Designing a minibinder against ribosomal protein uS11

The target is small ribosomal subunit protein uS11 from Flavobacterium psychrophilum: MAKASTKKRKVIVESIGEAHISATFNNIIISLTNKKGEVVSWSSAGKMGFRGSKKNTPYAAQMAAEDCSKVAMEAGMKKVKVYVKGPGNGRESAIRSLHNAGIEVTEIIDVTPLPHNGCRPPKRRRV

The starting binder has 87 residues: PISYEEYNKNNFVSFDERREMMEMMAEDQSEELRERFNRLMDRFMEIIKRGLSEELIELFNRLHRILVTRSFEEFLREFERILRELQ

This is the structural model for those sequences.
């Protein structure tokens, strides 16, 4: 019983949660959370054993998504709203893999931050 | 409030794993921003090793959501604000 008392401080895993995909040029990191932002599972290309440029591939994204989806589904998560950040190559593969693992994707929201000081944009369009 | 060890037993993902995830997200940032993140995280980890209130856990969950949905600079500013309030 003591070992089985990994019984959590009540992390409620309702059937509806959030999937956060951070897909940079260098990495793919996926976290599945409840609506309160508590992390139920996470994975990444690196966690799955990929290295270097292979971390930024659709296959690495597939593996990471499958890994974290399995844990989340076992905890009771069934539907997710997906928040995706970054331009990386694996973002669509990650989303598809969540779906193929059995999680219903209800919405996909791109939250990639706009570059503010990467280029000097015009302050306003005048023409 | 619960101990750091009790949190790790009671949650699907330990604080150490959550820190690792944030560090991976910081790897793409400039050295200056990575160093700033590391200093803030060290301060936060010292606070939580003494014990975790519900409020600290909620703040950390909010930080995670900001990190995954906003810019890294915005995340660092919020992280700093939170640490100042805990002082």
């Amino acid at each position: 019983m003591a070992k089985a008392s990994t019984k959590k401080r009540k992390v409620i895993v309702e059937s509806i949660g959030e999937a956060h995909i951070s897909a940079t040029f260098n990495n793919i990191i996926i976290s599945l959370t409840n609506k309160k932002g508590e992390v139920v599972s996470w994975s990444s290309a690196g966690k799955m054993g990929f290295r270097g440029s292979k971390k930024n591939t659709p296959y690495a994204a597939q593996m990471a998504a499958e890994d974290c989806s399995k844990v989340a589904m076992e905890a009771g998560m069934k539907k997710v709203k997906v928040y995706v950040k970054g331009p990386g190559n694996g973002r669509e593969s990650a989303i598809r893999s969540l779906h193929n693992a059995g999680i219903e994707v209800t919405e996909i929201i791109d939250v990639t931050p706009l570059p503010h000081n990467g280029c000097r944009p015009p302050k306003r369009r005048r023409v | 409030p619960i101990s750091y060890e009790e949190y790790n037993k009671n949650n699907f993902v330990s604080f150490d794993e959550r820190r690792e995830m944030m560090e991976m997200m910081a790897e793409d940032q400039s050295e200056e921003l990575r160093e700033r993140f590391n200093r803030l995280m060290d301060r936060f980890m010292e606070i939580i090793k003494r014990g975790l209130s519900e409020e600290l856990i909620e703040l950390f969950n909010r930080l995670h959501r900001i990190l995954v949905t906003r810019s890294f600079e915005e995340f660092l500013r919020e992280f700093e604000r939170i640490l100042r309030e805990l002082q």

The site centers on target strands that present hydrophobic I29 and W42 alongside E18, H20, S31, Y83 and K85. The binder's second helix rests against target I29, V39 and W42, while its fourth meets E18, H20, Y83 and the loop at G37 and E38. A binder loop reaches target V11, V13 and V40.

All structures and binding effects here come from computation, not measurement. Each candidate is made from the best design so far, called the baseline, and compared with it.

Is I57Q, at a fourth-helix position with no lasting target contact, predicted to bind worse than the baseline? No, they are comparable, and the baseline stays. The glutamine finds no steady partner either, so this position probably matters little to the interface.

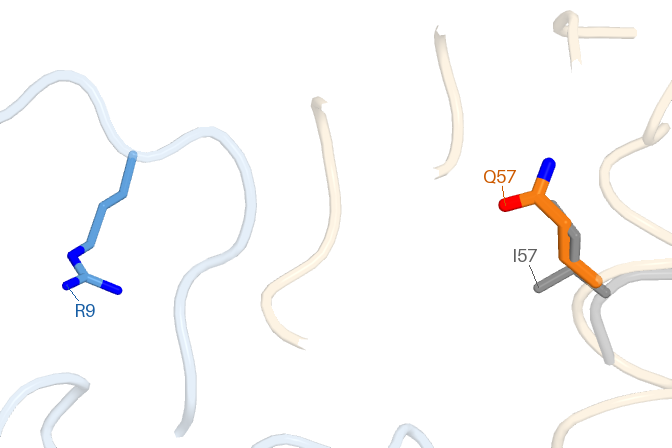
I57Q is shown with target R9, with the old side chain in gray, the new one in orange and the target residue in blue. In every panel, a dashed line is a polar contact in that particular model; some don't hold up in repeat predictions, and the text doesn't count them.

Binder N10 only grazes the target's N-terminal stretch, and binder T69 brushes target H20, Y83, K85 and V111. Does N10Y/T69R strengthen predicted binding? No, binding is modelled as weaker, and the pair is dropped. Y10 hydrogen-bonds to target K8, while R69 forms a salt bridge with target E18 and a hydrogen bond to Y83. Elsewhere, packing contacts with target W42, I29 and T24 are lost. These losses may outweigh the gains, but neither edit can be blamed alone.

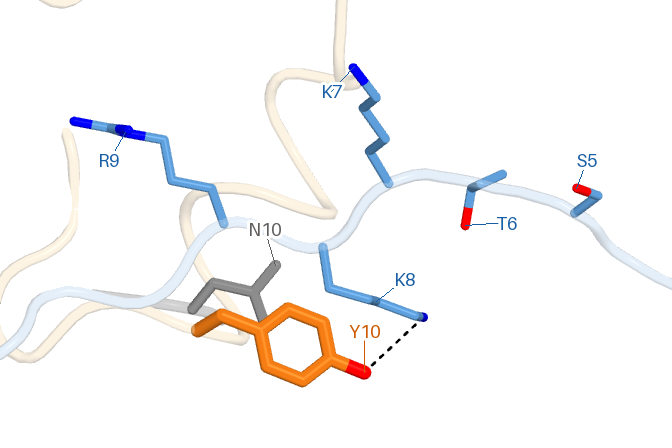
N10Y is shown with target residues S5 through R9.

K9E/T69R pairs the same threonine replacement with a charge reversal at binder K9, which skims target K7 and K8. Is this candidate expected to bind worse than the baseline? No, it is about equivalent, and is not kept. E9 only brushes target S5, while R69 again pairs with target E18 and lies against Y83. Binder R65 loses its hydrogen bond to that tyrosine, so the result may reflect a trade of contacts.

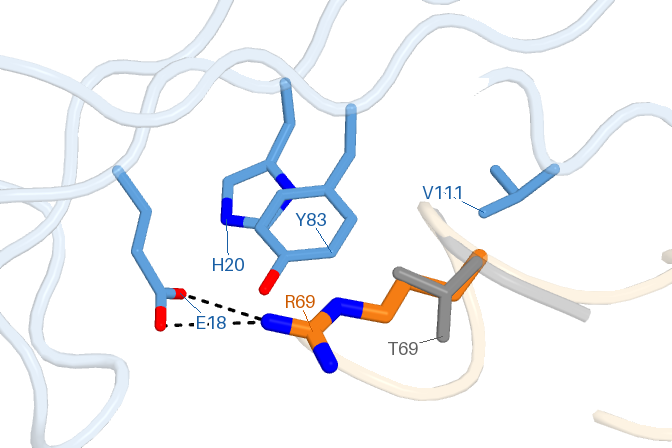
T69R is shown with target E18, H20, Y83 and V111.

Binder M21, in the second helix, nestles against target I29, V39 and W42, and binder L67 bonds through its backbone to target K85. Is M21L/L67W harmful or helpful? Harmful, the prediction suggests, so the baseline stands. W67 keeps the backbone bond, and L21 keeps target V39 and W42 but loses I29. Branched leucine may lack methionine's reach, although the bulky tryptophan could also be responsible.

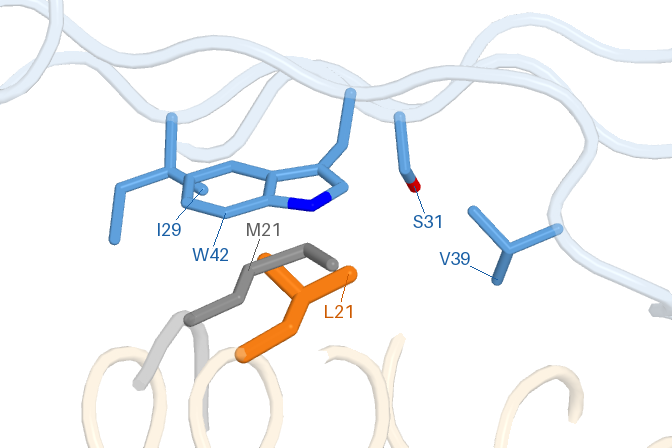
M21L is shown with target I29, S31, V39 and W42.

Binder N11 contacts target K8 and V11, and binder V13 sits against target V39, S41 and W42. Binder E20 also leans on that tryptophan, while binder R65 bonds to target E18 and Y83. What consequence does N11T/V13E/E20M/R65H have? Predicted binding becomes far weaker, and the candidate is discarded. It cannot be placed reliably on the target, so its contacts are unknown. Putting a charge on a hydrophobic patch and removing a salt-bridging arginine are plausible causes, but the four edits cannot be separated.

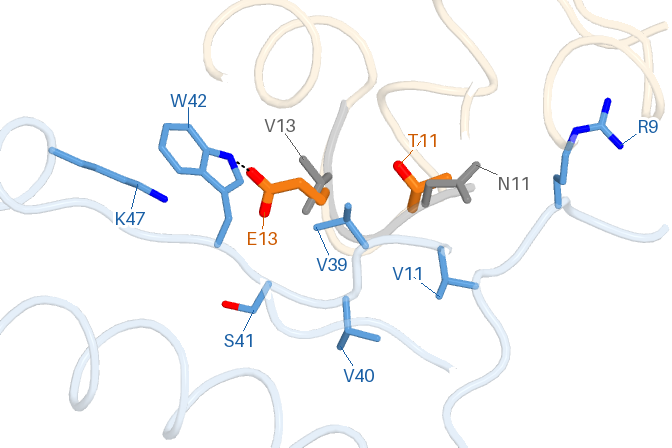
V13E and N11T are shown with target residues including V11, V39, S41 and W42.

N11Y/E54Y replaces the asparagine that contacts target K8 and V11, along with a fourth-helix glutamate that has no steady target partner. Is it predicted to bind worse than the baseline? No, they are comparable, and neither edit is retained. Y11 lies against target K10, V11 and E38 and makes a backbone hydrogen bond to R9, while Y54 stays unengaged. Binder M21 loses target I29, which may offset the added contacts.

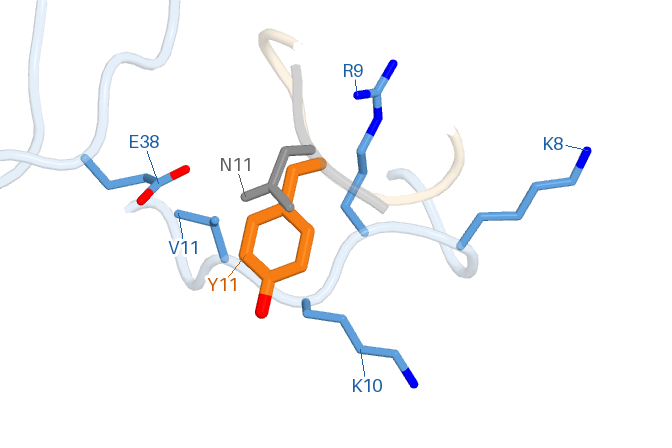
N11Y is shown with target K8, R9, K10, V11 and E38.

Does N10Y alone, replacing the first-helix asparagine that grazes the target's N-terminal stretch, strengthen predicted binding? No, it stays about the same, as does the baseline. Y10 rests on target K10, and their backbones share a hydrogen bond. This end of the target may be too flexible to reward extra contact.

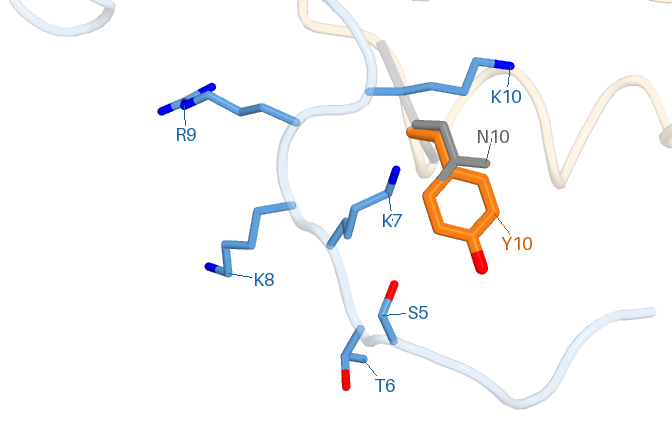
N10Y is shown with target residues S5 through K10.

Is N10Q, which lengthens that same lightly engaged asparagine, expected to bind worse than the baseline? No, it is roughly equivalent, and is set aside. Q10 touches target K8 and K10 and makes the same backbone bond as the tyrosine. Such a bond needs no particular side chain, which may explain why the two fare alike.

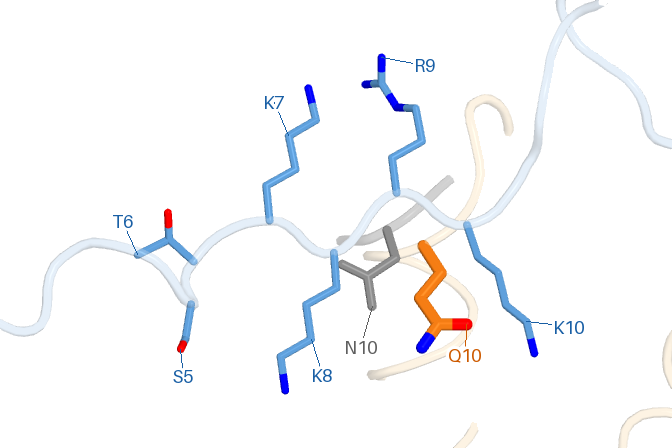
N10Q is shown with target residues S5 through K10.

N10Y/F12L combines the tyrosine with a change to binder F12, a loop residue tucked against target V11, V13, V40 and A75. Is it harmful or helpful? Neither, apparently, in the prediction, so the baseline holds. Y10 rests on target K8, while the smaller L12 only skims the phenylalanine's former partners. New contacts from binder I2 and Y7 to the target's N-terminal stretch may compensate.

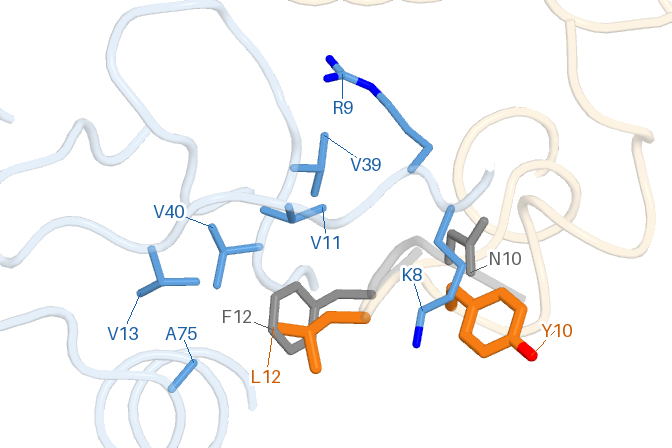
F12L and N10Y are shown with target residues including K8, V11, V13, V40 and A75.

In the binder's second helix, E17 brushes target W42 and M24 rests against it. What consequence does E17S/M24E have? Predicted binding becomes stronger, and this candidate is the new baseline. S17 hydrogen-bonds to target W42 through both backbone and side chain. E24 hydrogen-bonds to target N27 and S44 and lies against I29. Polar groups seem to suit the rim of this hydrophobic patch, though the credit belongs to the pair.

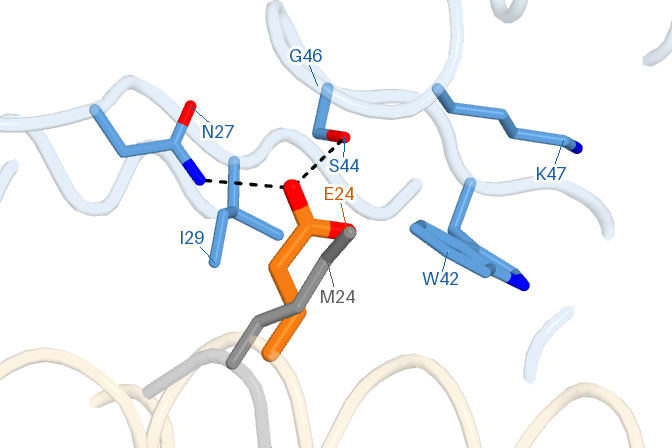
M24E is shown with target residues including N27, I29, W42 and S44.

In this baseline, binder I2 and F79 have no lasting target contact, N10 grazes target K8, K10 and V11, and T69 brushes target H20, K85 and V111. Is I2L/N10Y/T69R/F79L predicted to bind worse? No, it is slightly better, and all four edits are carried forward. L2 meets target K10, Y10 makes only glancing contact, and L79 has no steady target partner. R69 forms a salt bridge with target E18 and both bonds to and rests on Y83. That pairing may help, but N10Y/T69R was unfavorable in the starting design, so any benefit seems to depend on the rest of the binder.

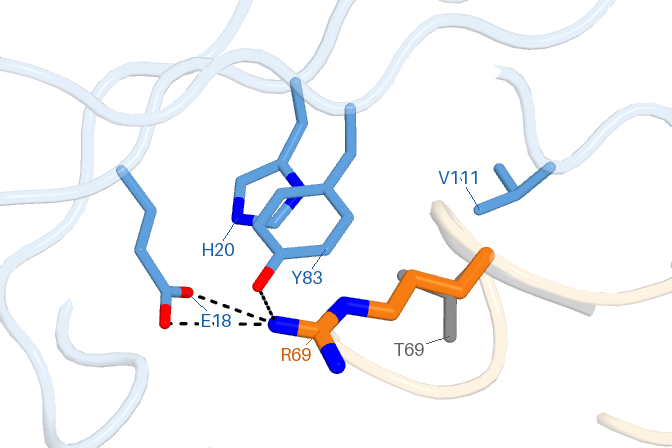
T69R is shown near target E18, H20, Y83 and V111.

Y10N/S17E/E24M/R69T restores four original residues. It replaces the loosely engaged Y10 and the side chains that bond to target W42 (from S17), N27 and S44 (from E24), and E18 and Y83 (from R69). Does it strengthen predicted binding? No, that stays about the same, and the baseline is retained. N10 and E17 make only light contact, M24 lies against target W42, S44 and G46, and T69 meets target V111. Binder V13 also regains target W42. Packing may substitute for the lost bonds, but the contacts do not fully explain the tie, which cautions against calling any of the four replaced residues essential.

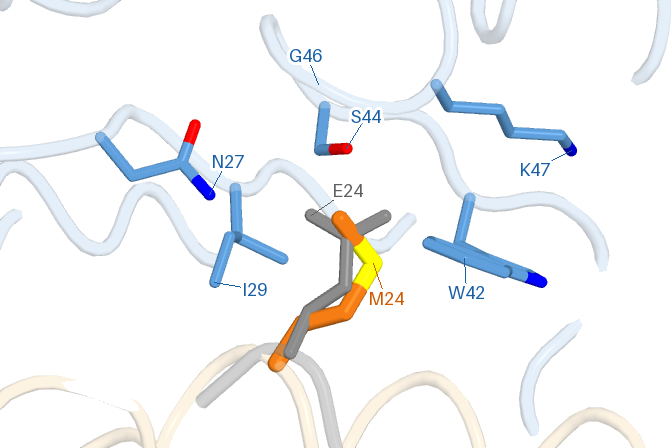
E24M is shown with target residues including N27, W42, S44 and G46.

Binder N61, in the fourth helix, sits against target G37 and E38 and hydrogen-bonds to the latter. Is N61D harmful or helpful? Very harmful, according to the prediction, and it is rejected. D61 holds no steady target contact, and binder Y7 also loses its hold on target E38. Aspartate is nearly the same shape as asparagine but swaps a hydrogen-bond donor for a negative charge, so repulsion from that glutamate is the likely cause.

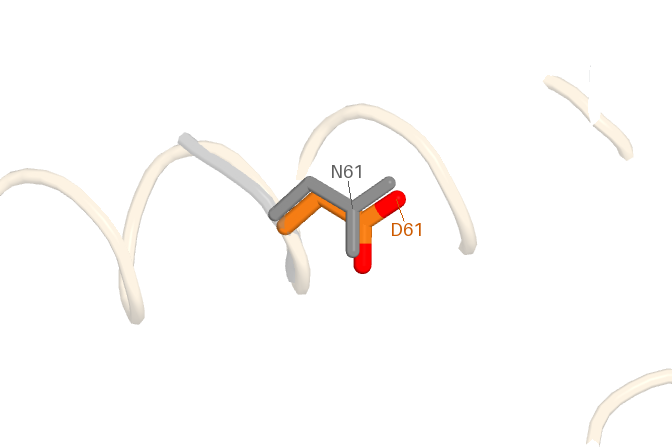
N61D is shown with the old binder laid onto the new pose and no target residue close enough to draw.

Binder S71, in the loop after the fourth helix, has no lasting target contact in the baseline. What consequence does S71T have? Computed binding becomes stronger, and the edit is kept. T71 settles against target P113, probably because its extra methyl group suits the nonpolar proline ring. The gain comes despite the loss of some polar contacts with target E38 and Y83.

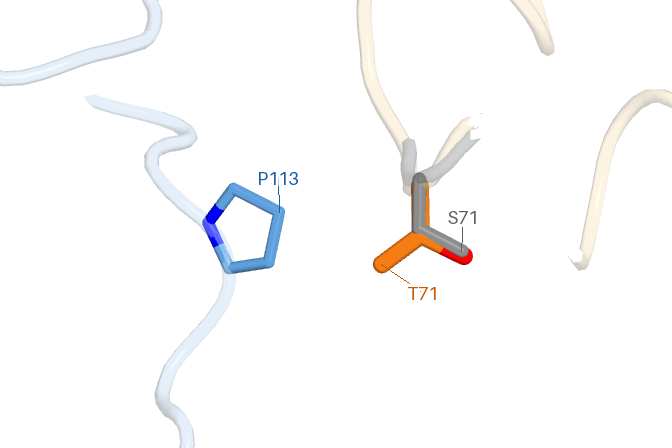
S71T is shown with target P113.

The best design carries I2L/N10Y/E17S/M24E/T69R/S71T/F79L, has a confidently modelled interface and is predicted to bind far better than the start: PLSYEEYNKYNFVSFDSRREMMEEMAEDQSEELRERFNRLMDRFMEIIKRGLSEELIELFNRLHRILVRRTFEEFLRELERILRELQ

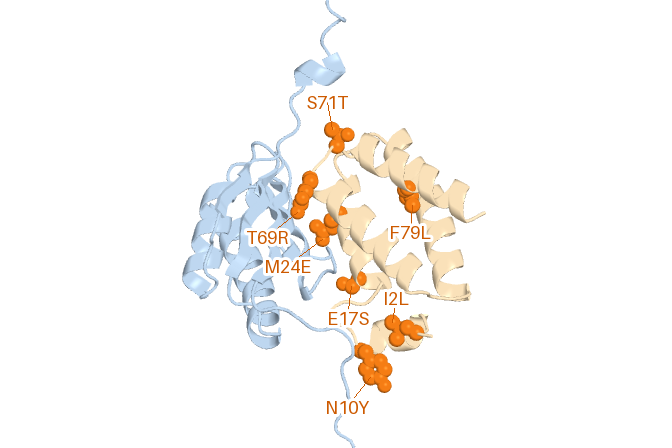
The final complex is shown with the target in pale blue, the binder in pale orange and the side chains that differ from the start as orange spheres.

What does this target want from a binder? The predictions favor a hydrophobic center, with binder F12 against target V13, V40 and A75, binder V13 against target V39 and V40, and binder M21 and M25 over target I29, the former also reaching W42. At the rim they favor hydrogen-bonding side chains: binder S17 for target W42, E24 for target N27 and S44, D28 for target T24 and N26, and H64 for target S31. The original residues at binder positions 17 and 24 can nevertheless do comparably in some combinations. Binder R65 and R69 supply positive charge for target E18, though the second arginine appears optional.

The clearest preferences come from single edits: a neutral hydrogen-bond donor, asparagine, at binder position 61 beside target E38, and threonine at 71 against target P113. Binder positions 10 and 57 appear tolerant. Above all, the predictions argue against a negative charge at 61. Less certainly, because these edits came in groups, they discourage charging binder V13, replacing R65, or combining a shorter side chain at 21 with a bulky one at 67.